Student: Which surface of the target does the binder cover?

Tutor: The target is an Ig-like domain-containing protein from Osteoglossocephalai, and the nanobody covers several strands and their neighboring loops. Every structure here is computed, and each verdict on binding is a prediction from a modeled interface, not a measurement.

Student: These are the sequences, numbered sequentially rather than by an antibody scheme.

Target: MTVEWLRPDLTQANRLVHLYEGHKDRNEAQIKSYRGRTGLFKEELQKGNTSLKLSAVQPSDEGDYKCLIQSDGDVWVI

Starting binder: QVQLVESGGGLVQPGRSLRLSCAASGYTISYESVAWYRQAPGKQRELVASIFILDSPGYADSVKGRFTISRDNGKNTVYLQMNSLKPEDTAVYYCNVLLNNYWGQGTQVTVSS

The predicted pose of the binder on its target:
Amino acid sequence: MTVEWLRPDLTQANRLVHLYEGHKDRNEAQIKSYRGRTGLFKEELQKGNTSLKLSAVQPSDEGDYKCLIQSDGDVWVI
Amino acid sequence: QVQLVESGGGLVQPGRSLRLSCAASGYTISYESVAWYRQAPGKQRELVASIFILDSPGYADSVKGRFTISRDNGKNTVYLQMNSLKPEDTAVYYCNVLLNNYWGQGTQVTVSS
């Protein structure tokens, strides 16, 4: 299961807010301003809840968010 | 102006290989999650393969072990390597940028003796 949270409203090439892949967070390509401030509710993932946890909220965090999910040969956009 | 152009399709015999390309222009594909879909005549479009950020791949069960998705950021292109082709793989293949729902025009793959 892979979960990508993205900011489609940003005009820059890198719009990655949070990446979960291989049963762990993989945030080496994350937008720098989100570093250390994002997570998922890991116990909720098996229930299908991919909600983004965002701490130390900044004004620049306001915007449009989308979630892409890759699981079992399928893809979802939420 | 954003364009996705698929290429590499053709008519091949069963058991042969093809490599499809999805070249992006007006858009940088390196930070994108991209998928290949296919649609056979009279059937619904189906997901074949996907590549997420950090080159994390996913495959439909029907192609797993035979198809490989990859990305070359230097060429702004996503590839689908299709090995051990079967008549059931005959379809128009489309690439899609998932976040913005950009689609290419499709490339025809026909597997027939």
């Amino acid at each position: 299961m892979t979960v990508e949270w993205l900011r489609p409203d940003l005009t820059q090439a890198n719009r990655l807010v949070h990446l979960y892949e291989g049963h762990k967070d993989r945030n080496e390509a994350q937008i720098k301003s989100y570093r250390g401030r994002t997570g998922l509710f890991k116990e909720e993932l098996q229930k299908g809840n991919t909600s983004l946890k965002l701490s130390a909220v900044q004004p620049s965090d306001e915007g449009d968010y989308k979630c892409l999910i890759q699981s079992d040969g399928d893809v979802w956009v939420i | 102006q954003v364009q996705l152009v698929e290429s590499g399709g053709g008519l091949v015999q069963p058991g042969r290989s093809l490599r499809l390309s999805c070249a992006a222009s007006g858009y940088t594909i390196s930070y994108e999650s991209v998928a290949w879909y296919r649609q056979a005549p009279g059937k619904q479009r189906e997901l074949v393969a996907s590549i997420f950020i950090l080159d994390s791949p996913g495959y439909a069960d029907s192609v797993k072990g035979r198809f490989t998705i990859s990305r070359d950021n230097g060429k702004n292109t996503v590839y689908l390597q299709m090995n051990s082709l079967k008549p059931e793989d005959t379809a128009v293949y489309y690439c899609n940028v998932l976040l913005n729902n950009y689609w290419g025009q499709g490339t025809q793959v026909t597997v027939s003796s």

What does the first trial, F52V/Y59F, do?

Tutor: In the binder's CDR2, Phe52 lies against target Thr2, Glu4, Leu68, Ile69, Gln70 and Val75, while Tyr59 grazes Gly73. The pair is predicted to be strongly deleterious. No reliable pose emerges; valine may be too small to replace the ring, though both replacements could contribute.

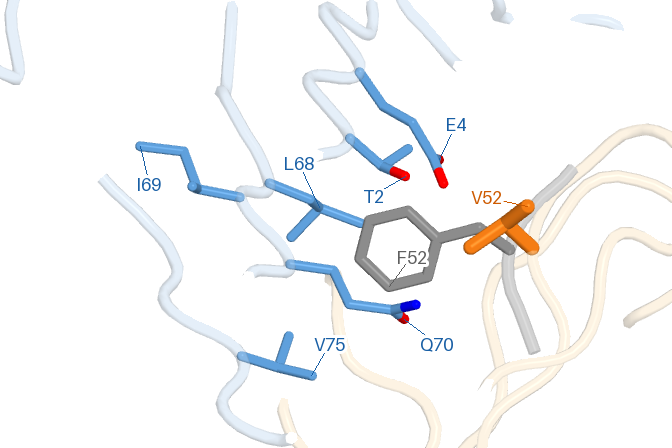
F52V beside target Thr2, Glu4, Leu68, Ile69, Gln70 and Val75, with the old side chain gray, the new orange and target residues blue. Throughout, dashed lines are the polar contacts of just the one model drawn; the text counts only contacts that most of the models share.

Student: And E32D/P57T?

Tutor: Binder Glu32, in CDR1, forms a salt bridge with target Arg15, and Pro57 brushes Gln70. This is computed to be unfavorable. Thr57 gains a backbone hydrogen bond to target Gln70, but Asp32 has no steady partner, perhaps because it is one carbon shorter.

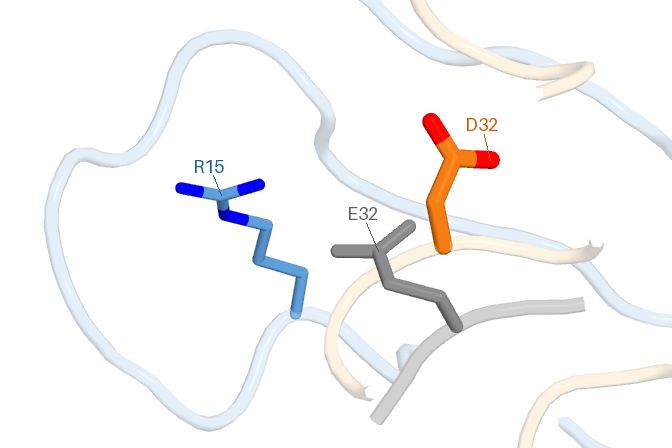
E32D with target Arg15.

Student: What about G58L?

Tutor: Binder Gly58, in CDR2, only skims target Gln70. Leucine is heavily disfavored by the calculation. The binder has no dependable placement, possibly because a branched, greasy side chain fits poorly here.

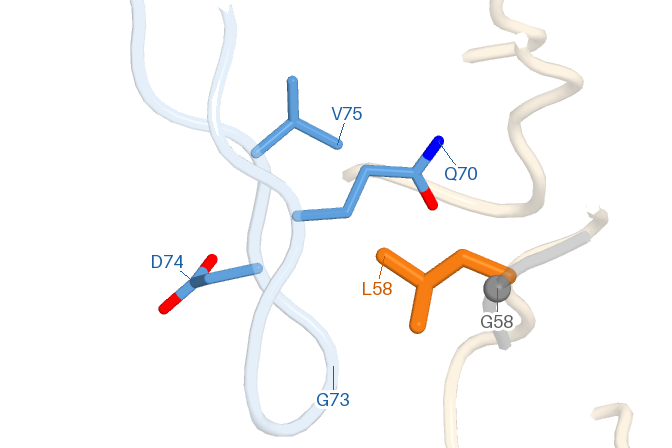
G58L near target Gln70, Gly73, Asp74 and Val75.

Student: What happens with L98G?

Tutor: Binder Leu98, in CDR3, rests on target Leu68 and Val75. Glycine is expected to reduce affinity sharply. The pose becomes uncertain, plausibly because this hydrophobic patch loses its cover and the loop gains flexibility.

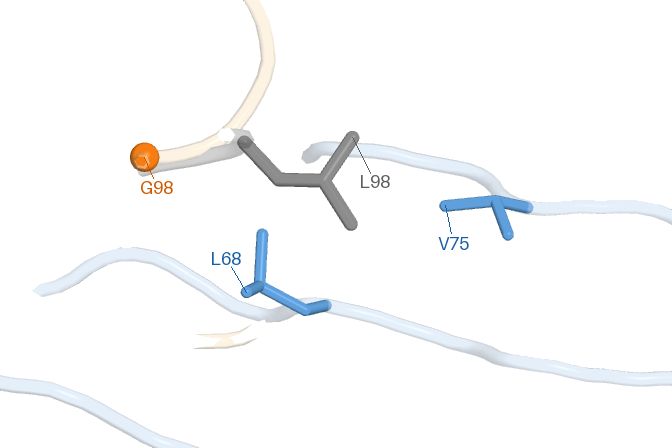
L98G, laid onto the earlier design's pose, with target Leu68 and Val75.

Student: How does F52L/L54I fare?

Tutor: Binder Phe52 spans the strands around target Leu68, and Leu54 meets Leu19 and Glu28. The variant is far inferior by the score. It has no trustworthy pose; both replacements stay hydrophobic, so shape probably matters too.

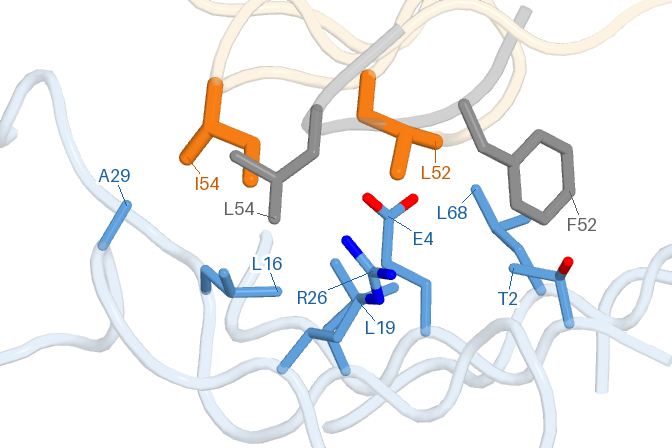
F52L/L54I among target Thr2, Glu4, Leu16, Leu19, Arg26, Ala29 and Leu68.

Student: And N100F?

Tutor: Binder Asn100, in CDR3, hydrogen-bonds to target Arg15. The replacement is predicted to be beneficial and is carried forward. Phe100 lies against target Pro8 and Arg15, and binder Ser56 gains a hydrogen bond to Glu21. Aromatic rings suit both proline and arginine, which may outweigh the lost bond.

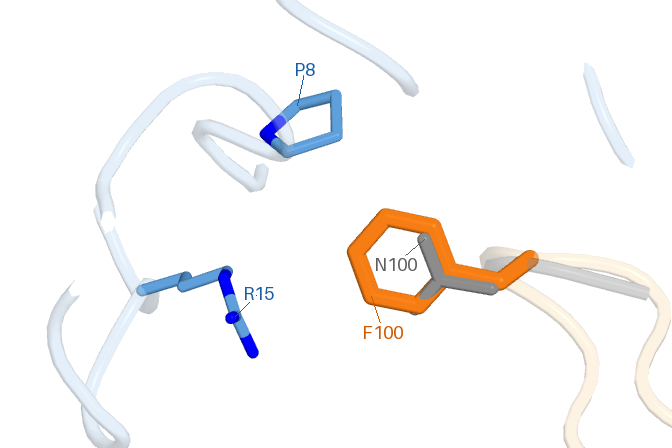
N100F with target Pro8 and Arg15.

Student: What does Y31R/L98V do?

Tutor: Binder Tyr31 leans on target Ala13 and Asn14, and Leu98 on Leu68 and Val75. Against the best design so far, this is computed to be very unfavorable. Arg31 makes only glancing contacts, while Val98 keeps both partners. Either the lost ring or valine's shorter reach could loosen the fit.

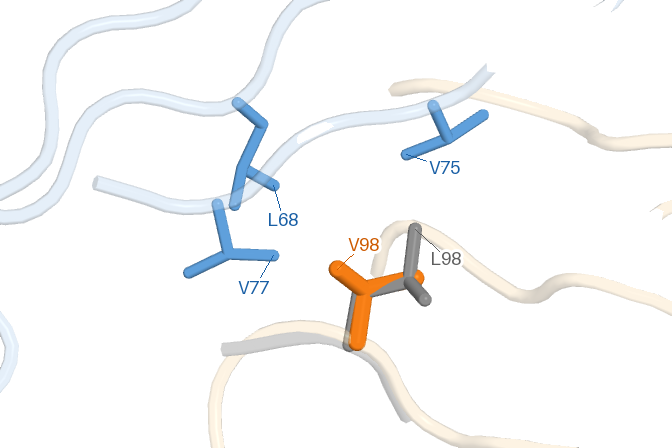
L98V beside target Leu68, Val75 and Val77.

Student: What about F52I/Y59K?

Tutor: Binder Phe52 reaches from target Thr2 to Val75, while Tyr59 hardly meets Gly73. The calculation strongly disfavors the pair. Lys59 forms a salt bridge with target Glu21, but Ile52 now touches Thr2, Leu19 and Glu21, and binder Ser56 loses its hydrogen bonds. CDR2 appears displaced, at a cost the salt bridge doesn't repay.

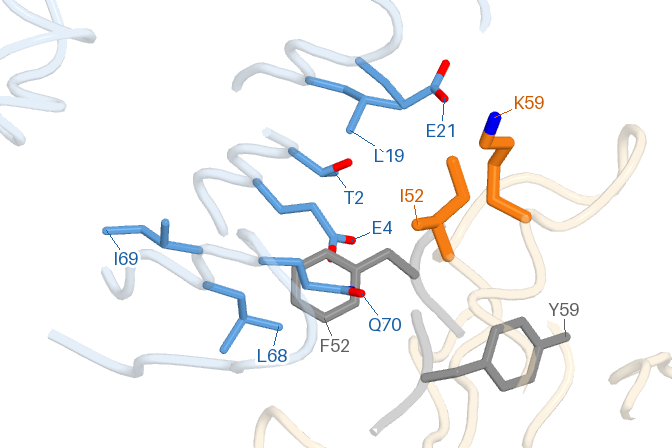
F52I/Y59K with target Thr2, Glu4, Leu19, Glu21, Leu68, Ile69 and Gln70.

Student: And P57T/G58N?

Tutor: Both binder residues just brush target Gln70. Together the replacements are expected to enhance affinity, and both are kept. Asn58 contacts target Gln70 and Gly73 and hydrogen-bonds to the backbone of Gly73 and Asp74. Binder Ser56 adds bonds to Thr2 and Gln70 but loses one to Glu21, and Phe52 leaves Val75. The amide plausibly anchors the target's turn, although Thr57, still scarcely in contact, might help shape CDR2.

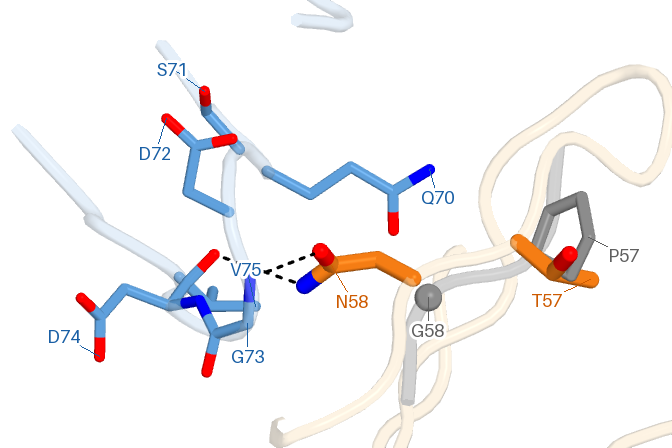
P57T/G58N along target Gln70 to Val75.

Student: What happens with N58L?

Tutor: Binder Asn58 holds the backbone of target Gly73 and Asp74. Leucine is predicted to be highly deleterious. It touches only Gln70, and binder Phe52 loses target Glu4, Leu68 and Ile69. Leucine is similar in size but has no amide, suggesting that a side chain here needs to hydrogen-bond.

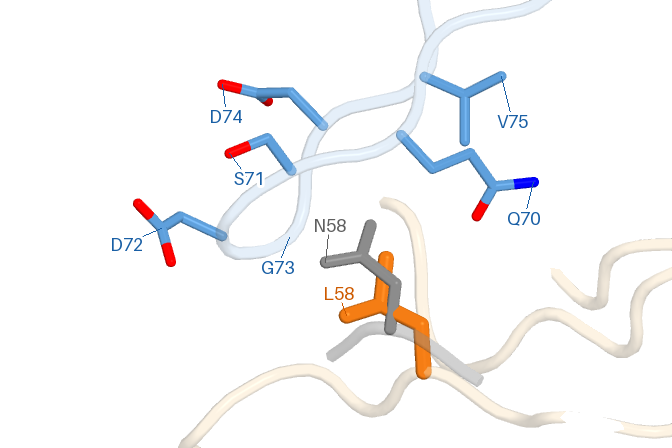
N58L along target Gln70 to Val75.

Student: How about F52V/F100M?

Tutor: Binder Phe52 covers target Thr2, Glu4 and Leu68 to Gln70; Phe100 covers Pro8 and Arg15. By the score, this is greatly inferior. Val52 retains only Thr2 and Glu4, Met100 only Pro8, and binder Ile53 lets go of Glu4. Neither replacement seems to match a ring's breadth.

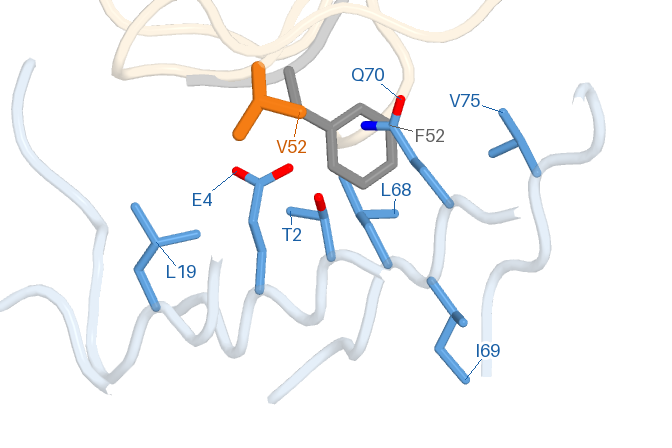
F52V with target Thr2, Glu4, Leu19, Leu68, Ile69, Gln70 and Val75.

Student: And Y59R/F100V?

Tutor: Binder Tyr59 grazes target Asp72 and Gly73, and Phe100 sits against Pro8 and Arg15. A large reduction in affinity is expected. No pose is reliable, so contacts cannot explain it, though valine may be too short to span the ring's partners.

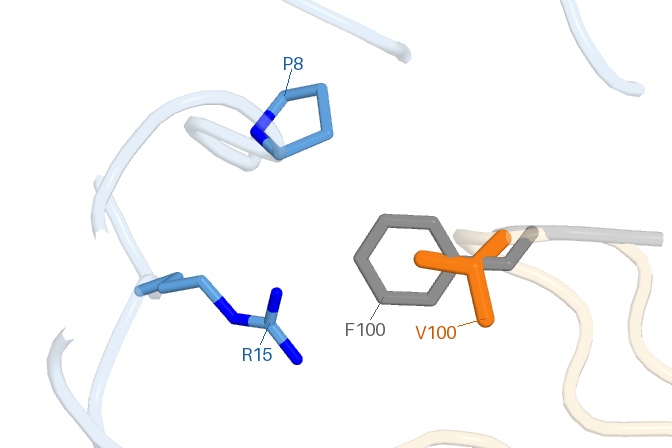
F100V with target Pro8 and Arg15.

Student: What does I53H/S56H do?

Tutor: Binder Ile53 touches target Glu4 and bonds to it through the backbone; Ser56 bonds to Thr2 and Gln70 and touches Glu21. The pair is computed to be strongly unfavorable. His53 bonds to Glu4 and His56 to Glu21, but the earlier bonds go, and binder Phe52 loses target Leu68 and Ile69. The bulkier rings may push CDR2 out of place.

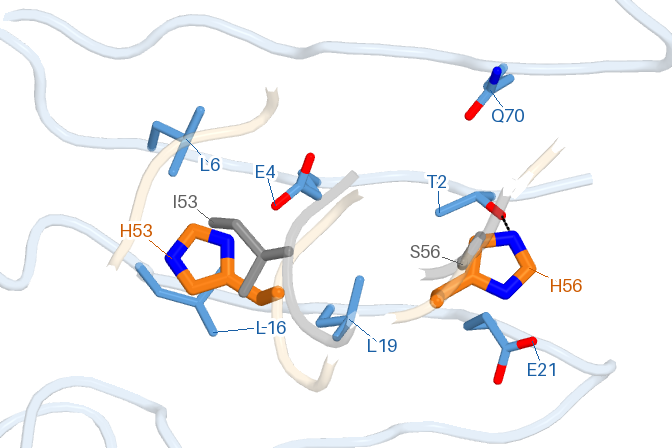
I53H/S56H among target Thr2, Glu4, Leu6, Leu16, Leu19, Glu21 and Gln70.

Student: What about S50I?

Tutor: Binder Ser50, in CDR2, hydrogen-bonds to target Gln70. Isoleucine is markedly disfavored by the calculation. It touches Gln70 without bonding, and binder Phe52 loses target Glu4, Leu68 and Ile69. Extra bulk probably disturbs that neighboring ring.

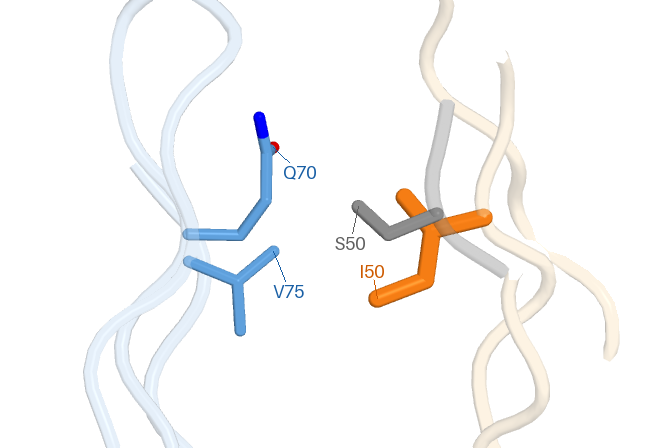
S50I with target Gln70 and Val75.

Student: And S50H/F52N?

Tutor: Binder Ser50 bonds to target Gln70, beside Phe52 and its broad footprint. This is predicted to be severely deleterious. His50 keeps a bond to Gln70 and reaches Val75, but Asn52 only bonds to Glu21, and binder Ile53 loses Glu4. Polar contacts apparently cannot replace the ring's packing, and histidine may also crowd the site.

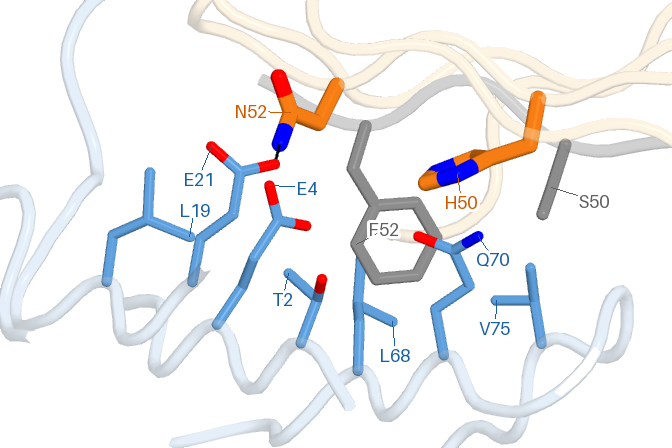
S50H/F52N with target Thr2, Glu4, Leu19, Glu21, Leu68, Gln70 and Val75.

Student: How does Y27A/I53L fare?

Tutor: Binder Tyr27, in CDR1, now only brushes target Arg15, and Ile53 holds Glu4. The variant is superior by the score, so both replacements stay. Ala27 has no steady contact, while Leu53 keeps the Glu4 interactions and adds Leu16. Binder Tyr31 regains target Asn14, and Phe52 regains Val75. Leucine's branching may fit better, but the two effects aren't separated.

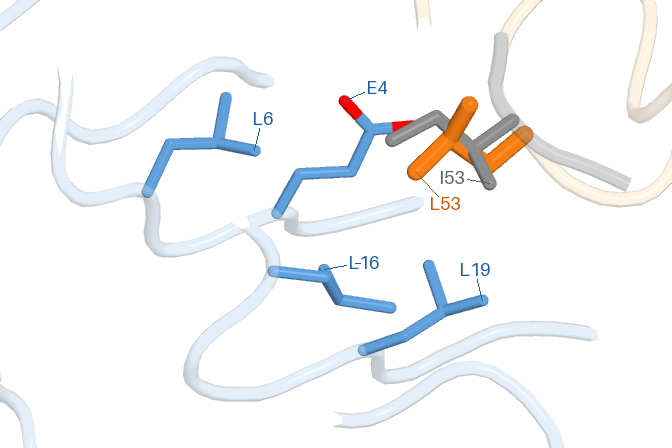
I53L with target Glu4, Leu6, Leu16 and Leu19.

Student: Which design is best overall?

Tutor: The one combining Y27A/I53L/P57T/G58N/N100F, which is computed to be far more favorable than the start, with a confidently predicted interface.

Final binder: QVQLVESGGGLVQPGRSLRLSCAASGATISYESVAWYRQAPGKQRELVASIFLLDSTNYADSVKGRFTISRDNGKNTVYLQMNSLKPEDTAVYYCNVLLFNYWGQGTQVTVSS

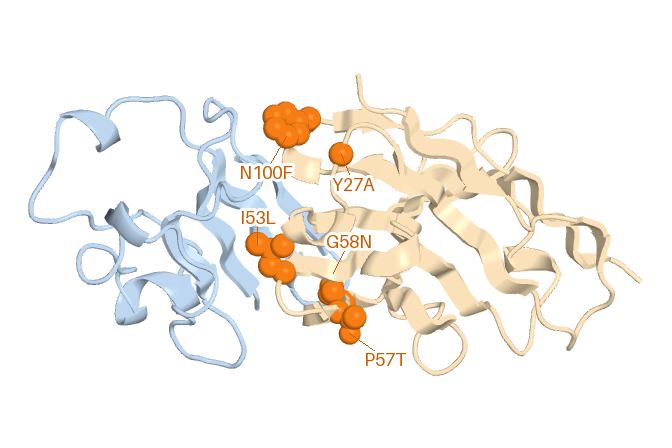
The final complex, with the target pale blue, the binder pale orange and side chains that differ from the start as orange spheres.

Student: So what does this target want from a binder?

Tutor: The predictions favor hydrophobic cover on the strands: binder Phe52 and Leu98 over target Leu68 and Val75, with Leu53 by Glu4 and Leu16. Phe52 is never replaced alone, but every variant lacking it is predicted to be much worse. They also favor an aromatic ring at binder position 100, against target Pro8 and Arg15.

Around that core, they favor compact hydrogen-bonding side chains: binder Ser50 and Ser56 for target Gln70, and Asn58 for the backbone from Asp72 to Asp74. Paired replacements give weaker support for keeping binder Tyr31 and Glu32 against the target loop from Ala13 to Arg15.

The calculations advise against shrinking binder positions 52, 98 or 100, enlarging 50 or 56, putting leucine at 58, or giving up the central packing for a new polar contact.